# Design review: a nanobody against an anti-sigma F factor antagonist

The target was an anti-sigma F factor antagonist from Eubacteriales, a protein of the kind that helps regulate sporulation. Its sequence may represent a single domain.

Target sequence: MDIATKTVNRNLIVNITGDIDHHSSDEIRNKIDKDIKRNNIKNIIFDFSNVSFMDSSGIGVIIGRYKLVEKQGGQVIACCIDGNIKRIFDVSGLSSILKTYKSCALALEALGGK

The binder was a 115-residue nanobody (VHH), numbered sequentially here rather than by an antibody scheme.

Starting design: QVQLVESGGALVQPGGSLRLSCAASGFEDSRPLYRWYRQAPGKEREWVAGMITFIGKISYEDSVKGRFTISRDDARNTVYLQMNSLKPEDTAVYYCNVIDDGSYWGQGTQVTVSS

Computed backbone of the complex, before any changes:
């Protein structure tokens, strides 16, 4: 599992390659929380294009960050959701919580126009 | 530390009802996701019902809609699954899953539906 982040204004784009599960969730959580503080982040965009699998630990990471930025008036957005990840989003209820976009460029455009 | 204890599993006849409980302790900031899963012998664990407390959203797997109801008692930190019109295909071990920042599972409670 690899994690890369990019800051665009107050938006943190999180690109995860591999599985978001019990083994990787602590590293992902720690990286994101550190970057939120360092860059005064308002919104988070999770890029799922290279995510192969996500379990309940991964859902917890997303929900925890949703609650964190929501308290500050921000939102969590998901992009590049397809295949098995889309099913996980639908079953977990993440589709009801998070706005989704086909690409991170579209997600950034949506945040910039608001 | 977080602990989850399921209870209420039993042997019932087809058409019968059961109420499962999941008692949660050790949560400090309790706006979690509550989920029920089940696992029949030789099968993968499958999602049954979910409750997203902070947006008030409840959802069910298609085969249980109208028969199962998820609910919560905030004062007791307990989530329930009311199961009505039970069928033999509902036979499984039922698991409570609670998600806040972490993910937590109970040990399961056996439900058996047979004539």
């Amino acid at each position: 599992m690899d994690i890369a982040t990019k800051t665009v204004n107050r938006n943190l784009i999180v690109n995860i390659t591999g599985d978001i599960d019990h083994h990787s969730s602590d590293e992902i959580r720690n990286k994101i929380d550190k970057d939120i503080k360092r860059n005064n982040i308002k919104n988070i965009i999770f890029d799922f294009s290279n995510v192969s699998f996500m379990d309940s630990s991964g859902i917890g990471v997303i929900i925890g960050r949703y609650k964190l930025v929501e308290k500050q008036g921000g939102q969590v957005i998901a992009c590049c959701i397809d295949g098995n990840i889309k099913r996980i989003f639908d079953v977990s209820g993440l589709s009801s919580i998070l706005k989704t976009y086909k690409s991170c460029a579209l997600a950034l455009e949506a945040l910039g126009g608001k | 530390q977080v602990q989850l204890v399921e209870s209420g599993g039993a042997l019932v006849q087809p058409g019968g009802s059961l109420r499962l409980s999941c008692a949660a302790s050790g949560f400090e900031d309790s706006r979690p996701l509550y989920r029920w899963y089940r696992q029949a012998p030789g099968k993968e664990r499958e999602w049954v019902a979910g409750m997203i407390t902070f947006i008030g959203k409840i959802s069910y797997e298609d085969s249980v809609k109208g028969r199962f109801t998820i609910s919560r008692d905030d004062a007791r930190n307990t989530v329930y699954l009311q199961m009505n019109s039970l069928k033999p295909e509902d036979t499984a071990v039922y698991y409570c899953n609670v998600i806040d920042d972490g993910s937590y599972w109970g040990q399961g409670t056996q439900v058996t539906v047979s004539s």

The site was largely helical. In the starting model, the binder's CDR2 lay against target Tyr66, Lys67, Gly93, Ser96 and Ile97, while CDR3 reached Arg29, Ser56, Ile59, Gly64 and Arg65. CDR1 met target Ile63, Lys67 and Glu70, and framework Trp47 rested on target Val91.

All structures and outcomes here were computed, and no affinity was measured. Each step mutated the working design, the best binder up to that point, and was compared with it.

## CDR2 and CDR1

Step 1, K57I, was disfavored by the calculation. The binder's Lys57 had packed against target Ser96 and hydrogen-bonded to it. Isoleucine has no polar tip and only grazed that serine, so it apparently gave up an interaction and offered nothing in exchange.

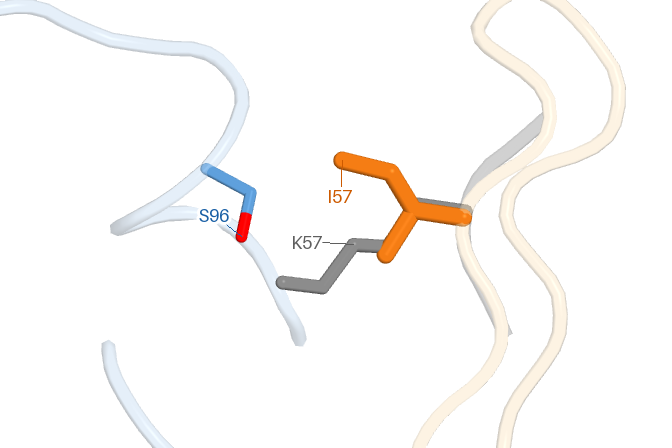
K57I beside target Ser96, with the old side chain gray, the new one orange and target residues blue. Each close-up shows one of several predicted models, with close polar atoms joined by dashes; the description keeps to bonds found in a majority of the models.

Step 2, F54K, was strongly disfavored. The binder's Phe54 had lain against target Tyr66, Lys67 and Ile97. Lysine kept only Tyr66 and formed a salt bridge with target Glu70, which was probably a poor substitute for the ring's broad nonpolar packing.

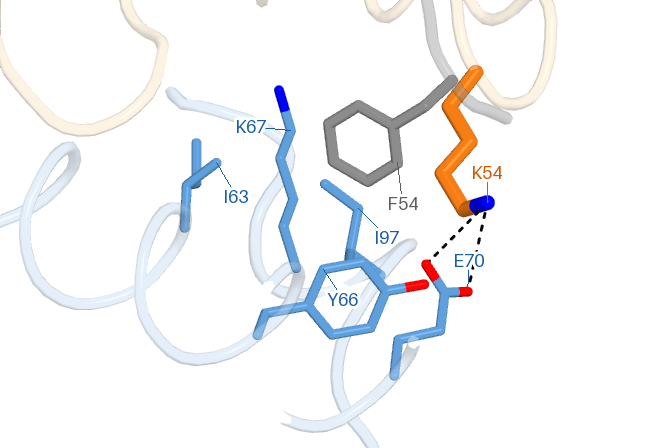
F54K with target Ile63, Tyr66, Lys67, Glu70 and Ile97.

The calculation disfavored step 3, D29Y/R31F. Binder position 29 made no steady contact before or after, while Phe31 lost Arg31's backbone hydrogen bond to target Lys67 and salt bridge to Glu70. Elsewhere, the binder gained packing on target Ile63 and Ser92 but lost CDR2 contacts with Tyr66, Ser96 and Ile97. Neither mutation could be blamed alone.

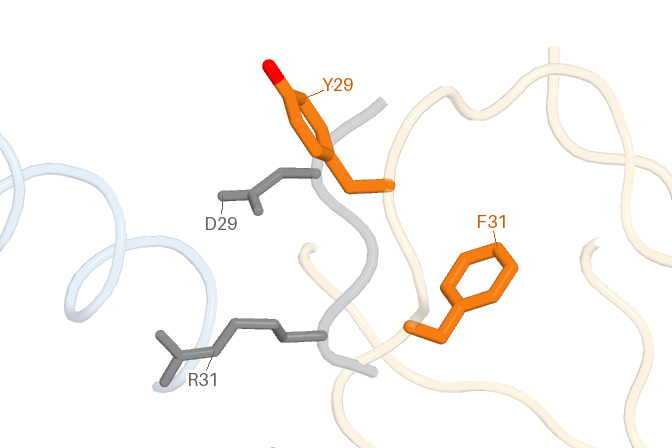
D29Y/R31F, with the old binder laid onto the new pose and no target residue near enough to draw.

## CDR3 and the surface around target Arg29 and Ser56

Step 4, I99T/D101G, was strongly disfavored and left no reliable binding pose. The binder's Ile99 had packed on target Ser56 and Ile59. Its Asp101 had formed salt bridges with target Arg29 and Arg65, made a backbone hydrogen bond to Arg29 and packed on Gly64. Nonpolar bulk and negative charge were removed together, so either loss could have mattered.

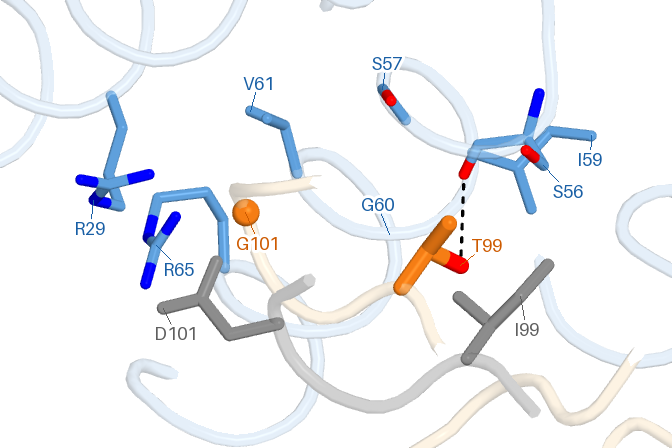
I99T/D101G with target Arg29, Ser56, Ile59, Arg65 and their neighbors.

Step 5, G102Y/S103D, was favored by the calculation and became the working design. The binder's Gly102 had scarcely reached target Arg29 and Gly60, whereas tyrosine packed on Arg29, an arrangement that suits an aromatic ring. Asp103 kept the serine's hydrogen bond and packing with target Ser56 and added Ser57. Either or both could have supplied the gain.

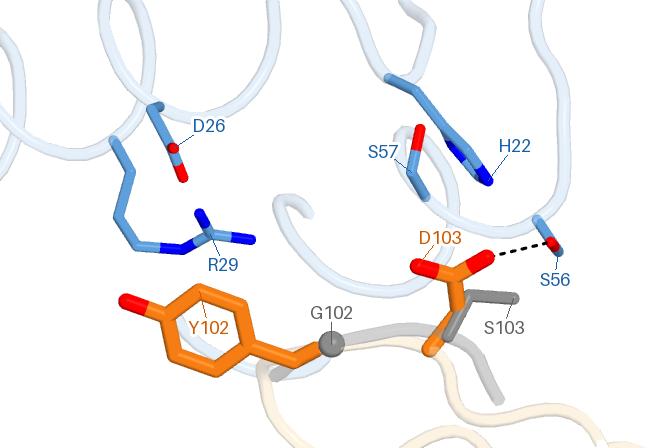
G102Y/S103D with target His22, Asp26, Arg29, Ser56 and Ser57.

Step 6, D101W/D103T, was heavily disfavored, and the binder could not be placed with confidence. It removed the aspartates facing the target's two arginines and its two serines. Tryptophan may have been too bulky beside target Gly64, though the threonine could also have contributed.

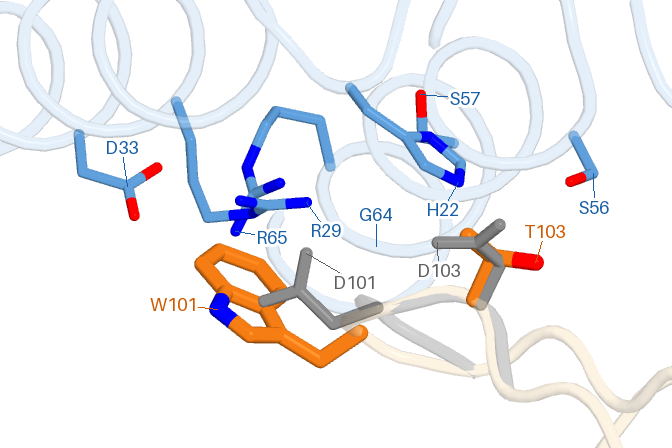
D101W/D103T laid onto the earlier design's pose, with target Arg29, Ser56, Ser57, Gly64 and Arg65.

The calculation also strongly disfavored step 7, F54R/D103H, which produced no dependable pose. Arginine replaced the binder's ring on target Tyr66, Lys67 and Ile97, and histidine replaced the aspartate at target Ser56 and Ser57. The result agreed with F54K but did not separate the two mutations.

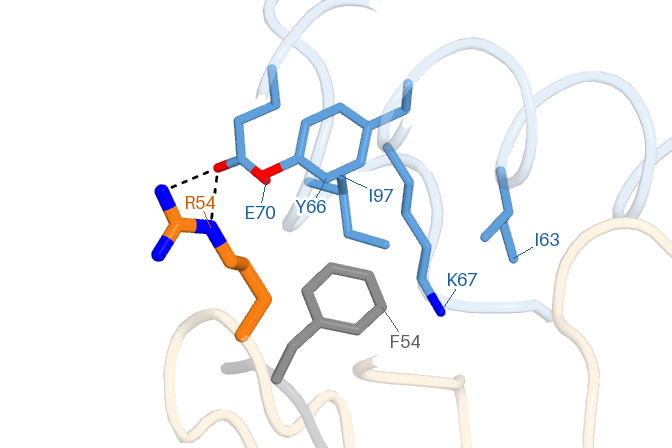
F54R, one of the two mutations, with target Ile63, Tyr66, Lys67, Glu70 and Ile97.

Step 8, N97I/D100Y, was disfavored by a wide margin, with the pose again uncertain. The binder's Asn97 had only brushed target Ser56, but its Asp100 had formed a salt bridge with target Lys67. Losing that charge pair was a plausible cause, although an effect of isoleucine on the loop remained possible.

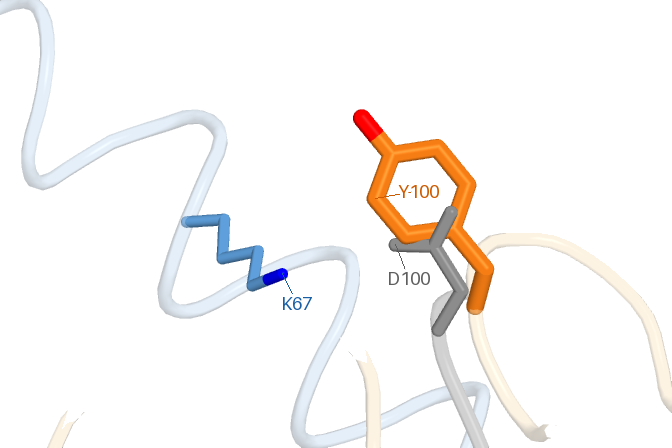
D100Y, one of the two mutations, beside target Lys67.

## The target's Gly93 loop and the CDR3 contacts

The calculation favored step 9, R31P/K57F, and both mutations were carried forward. Pro31 made no steady contact, giving up the arginine's links to target Lys67 and Glu70. Phe57 traded the hydrogen bond to target Ser96 for packing on Gly93, whose lack of a side chain lets a ring approach the backbone. Binder Ser59 gained a hydrogen bond to the backbone of target Val91, while binder Trp105 lost one to Ser56. The new ring contact may have helped, but proline's share was unknown.

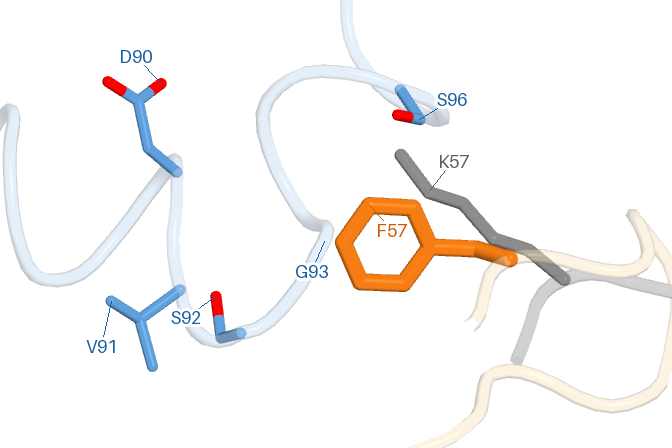
K57F, one of the two mutations, with target Asp90, Val91, Ser92, Gly93 and Ser96.

Step 10, D100K/D101W, was strongly disfavored and yielded no trustworthy pose. The two binder aspartates had paired with target Lys67, Arg29 and Arg65. Facing this basic surface with a lysine and a bulky neutral ring probably combined repulsion with poor fit.

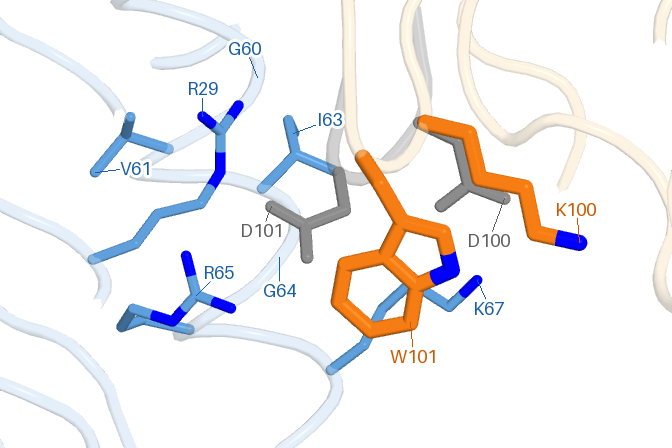
D100K/D101W laid onto the earlier design's pose, with target Arg29, Gly64, Arg65, Lys67 and their neighbors.

Step 11, I52L, was favored and entered the working design. Leucine packed on the same target residues as isoleucine, Gly93 and Ile97, but nearby binder Phe54 picked up contacts with target Ile63 and Lys67. Moving the side chain's branch point outward may have let CDR2 settle more closely.

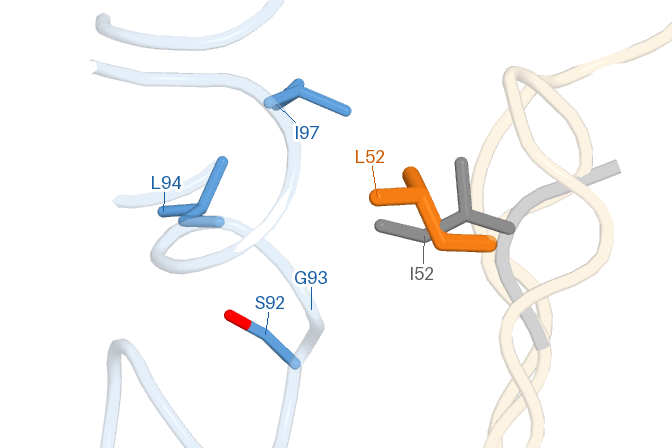
I52L with target Ser92, Gly93, Leu94 and Ile97.

Step 12, I99S, was sharply disfavored by the calculation, and no convincing pose remained. This single mutation isolated the binder's Ile99, suggesting that a small polar side chain could not replace its packing on target Ser56 and Ile59.

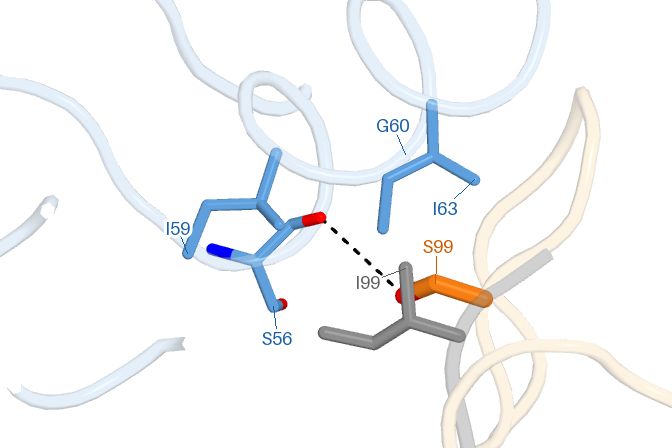
I99S with target Ser56, Ile59, Gly60 and Ile63.

Step 13, D101N, left the calculation essentially indifferent, so the binder kept Asp101. Asparagine preserved the backbone hydrogen bond to target Arg29 and the packing on Gly64, and replaced the salt bridges to Arg29 and Arg65 with hydrogen bonds. Shape and hydrogen bonding therefore seemed more important here than charge.

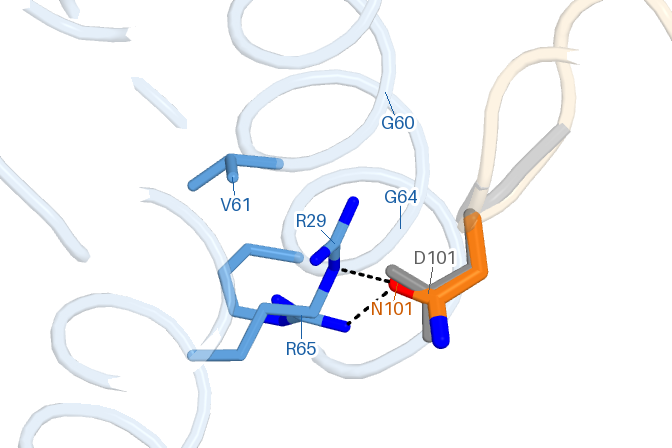
D101N with target Arg29, Gly60, Val61, Gly64 and Arg65.

Step 14, I99G, was strongly disfavored. The binder adopted a different pose, in which Gly99 had no lasting contact with the target. As with serine, the likely cause was the loss of nonpolar bulk against target Ser56 and Ile59.

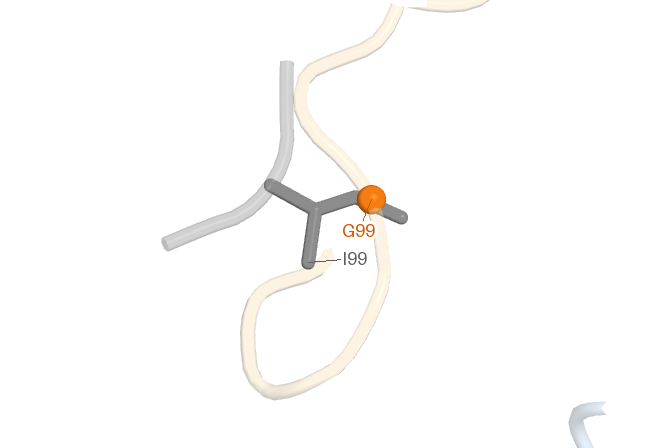
I99G, with the old binder laid onto the new pose and no target residue near enough to draw.

The calculation heavily disfavored step 15, D101N/D103K. Asn101 made the same contacts as in step 13, where it had been neutral, which pointed to the binder's Lys103. Yet lysine still hydrogen-bonded to target Ser56 and packed on Ser56 and Ser57, so the contacts did not explain the drop. A positive charge may have been unwelcome near the start of that target helix.

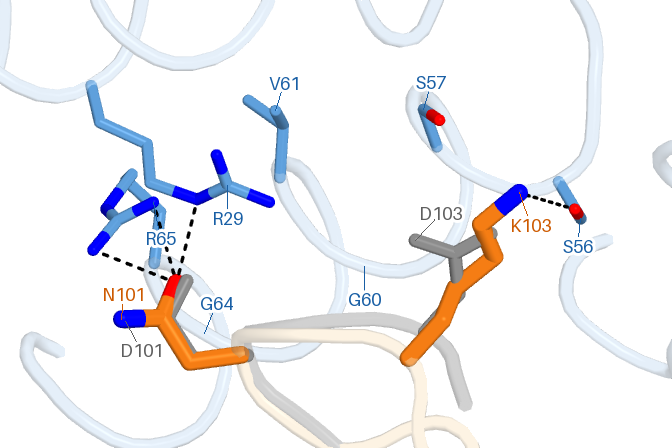
D101N/D103K with target Arg29, Ser56, Ser57, Gly64, Arg65 and their neighbors.

## Side chains facing target Ile97 and Arg29

Step 16, L52R, was strongly disfavored, leaving the binder's placement unresolved. Its Leu52 had sat on target Gly93 and Ile97, a largely nonpolar spot that probably could not accommodate a long, charged side chain.

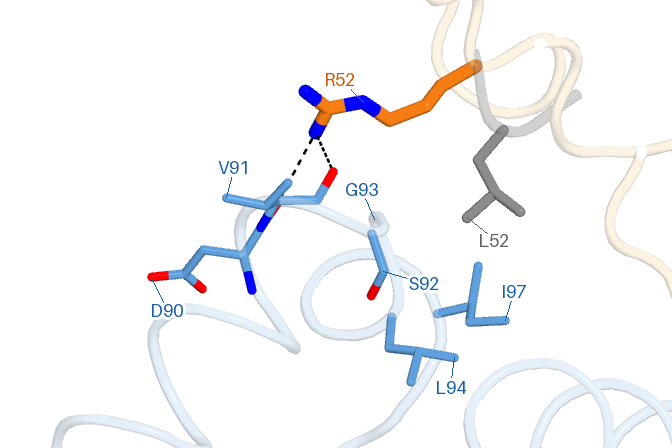
L52R with target Asp90, Val91, Ser92, Gly93, Leu94 and Ile97.

Step 17, L52F/D103H, was also disfavored by a large margin. Phe52 added target Ile63 and Leu94 to leucine's contacts, but binder Phe54 lost Ile63 and Ile97. His103 kept only packing on target Ser56, without the hydrogen bond or the Ser57 contact. A new salt bridge from binder Asp29 to target Lys67 and a hydrogen bond from binder Arg35 to target Ser56 did not compensate. Either mutation could have been responsible.

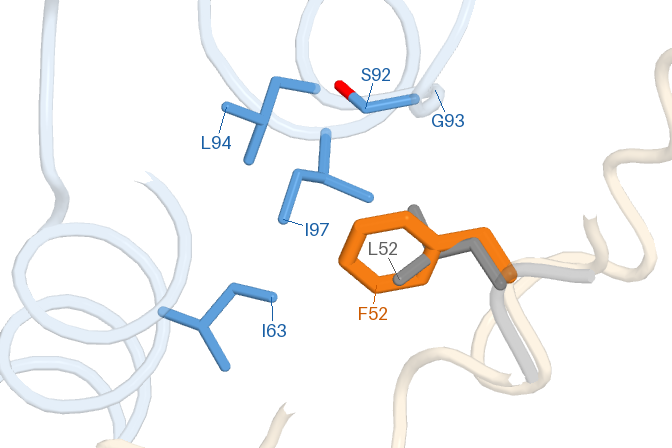
L52F, one of the two mutations, with target Ile63, Ser92, Gly93, Leu94 and Ile97.

The calculation strongly disfavored step 18, L52Y. Tyrosine retained target Gly93 and Ile97, added Ile63 and Ser92, and hydrogen-bonded to the Ser92 backbone. However, binder Phe54 lost target Ile63 and Lys67, and binder Phe57 exchanged Ser92 for Ser96. The larger ring apparently gained its contacts at its neighbors' expense.

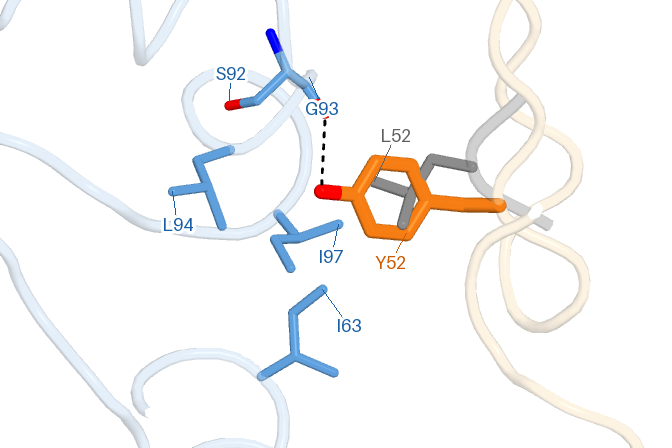
L52Y with target Ile63, Ser92, Gly93, Leu94 and Ile97.

Step 19, Y102R, was neither favored nor disfavored, and the binder kept Tyr102. Arginine still packed on target Arg29 and added a salt bridge with target Asp26. Repulsion between the two arginines may have canceled that benefit.

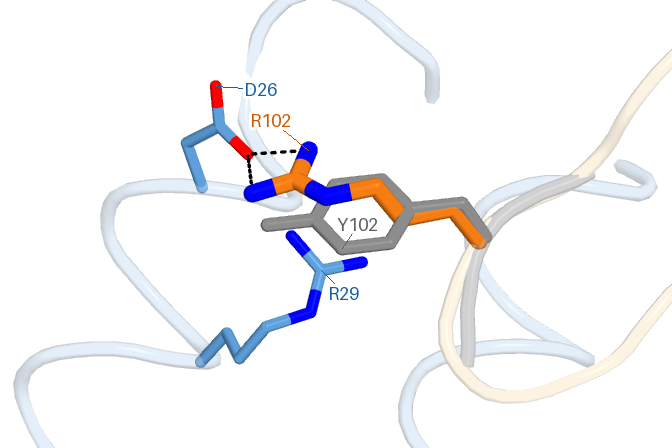
Y102R with target Asp26 and Arg29.

## What the target wants from a binder

The best design carried R31P, I52L, K57F, G102Y and S103D. The calculation strongly favored it over the start, and its interface was predicted with confidence.

Final design: QVQLVESGGALVQPGGSLRLSCAASGFEDSPPLYRWYRQAPGKEREWVAGMLTFIGFISYEDSVKGRFTISRDDARNTVYLQMNSLKPEDTAVYYCNVIDDYDYWGQGTQVTVSS

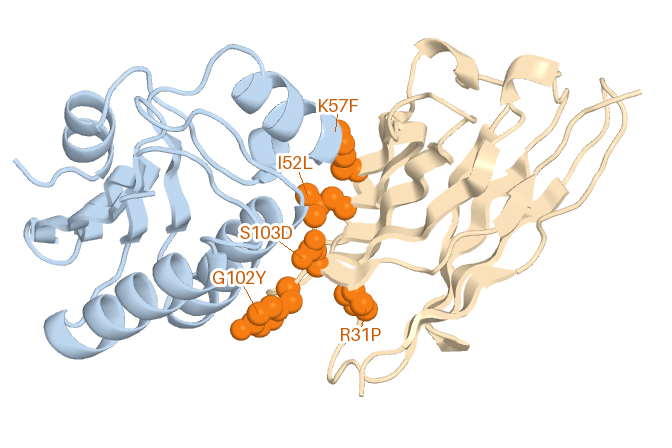
The final complex, with the target pale blue, the binder pale orange and side chains that differ from the start as orange spheres.

In CDR2, the predictions favored a closely fitted nonpolar cluster: binder Leu52 on target Gly93 and Ile97, Phe54 across target Ile63, Tyr66, Lys67 and Ile97, and Phe57 on target Ser92 and Gly93, though Phe57 was only tested alongside Pro31. Binder Leu33, Trp47, Ile55 and Ser59 also made contacts but were never varied.

In CDR3, they favored nonpolar bulk at binder position 99, against target Ser56 and Ile59, and aspartate or asparagine at 101, facing target Arg29 and Arg65. Tyrosine and arginine served about equally at 102. Binder Asp100, paired with target Lys67, and Asp103, at target Ser56 and Ser57, appeared worth keeping, although neither was changed alone.

The predictions argued against shrinking binder position 99, placing positive charge at 52, 54 or 103, and putting aromatic rings at 52 or 101, with the evidence at 101 coming only from paired mutations. An added salt bridge or hydrogen bond did not improve predicted binding when it came at the cost of the CDR2 packing.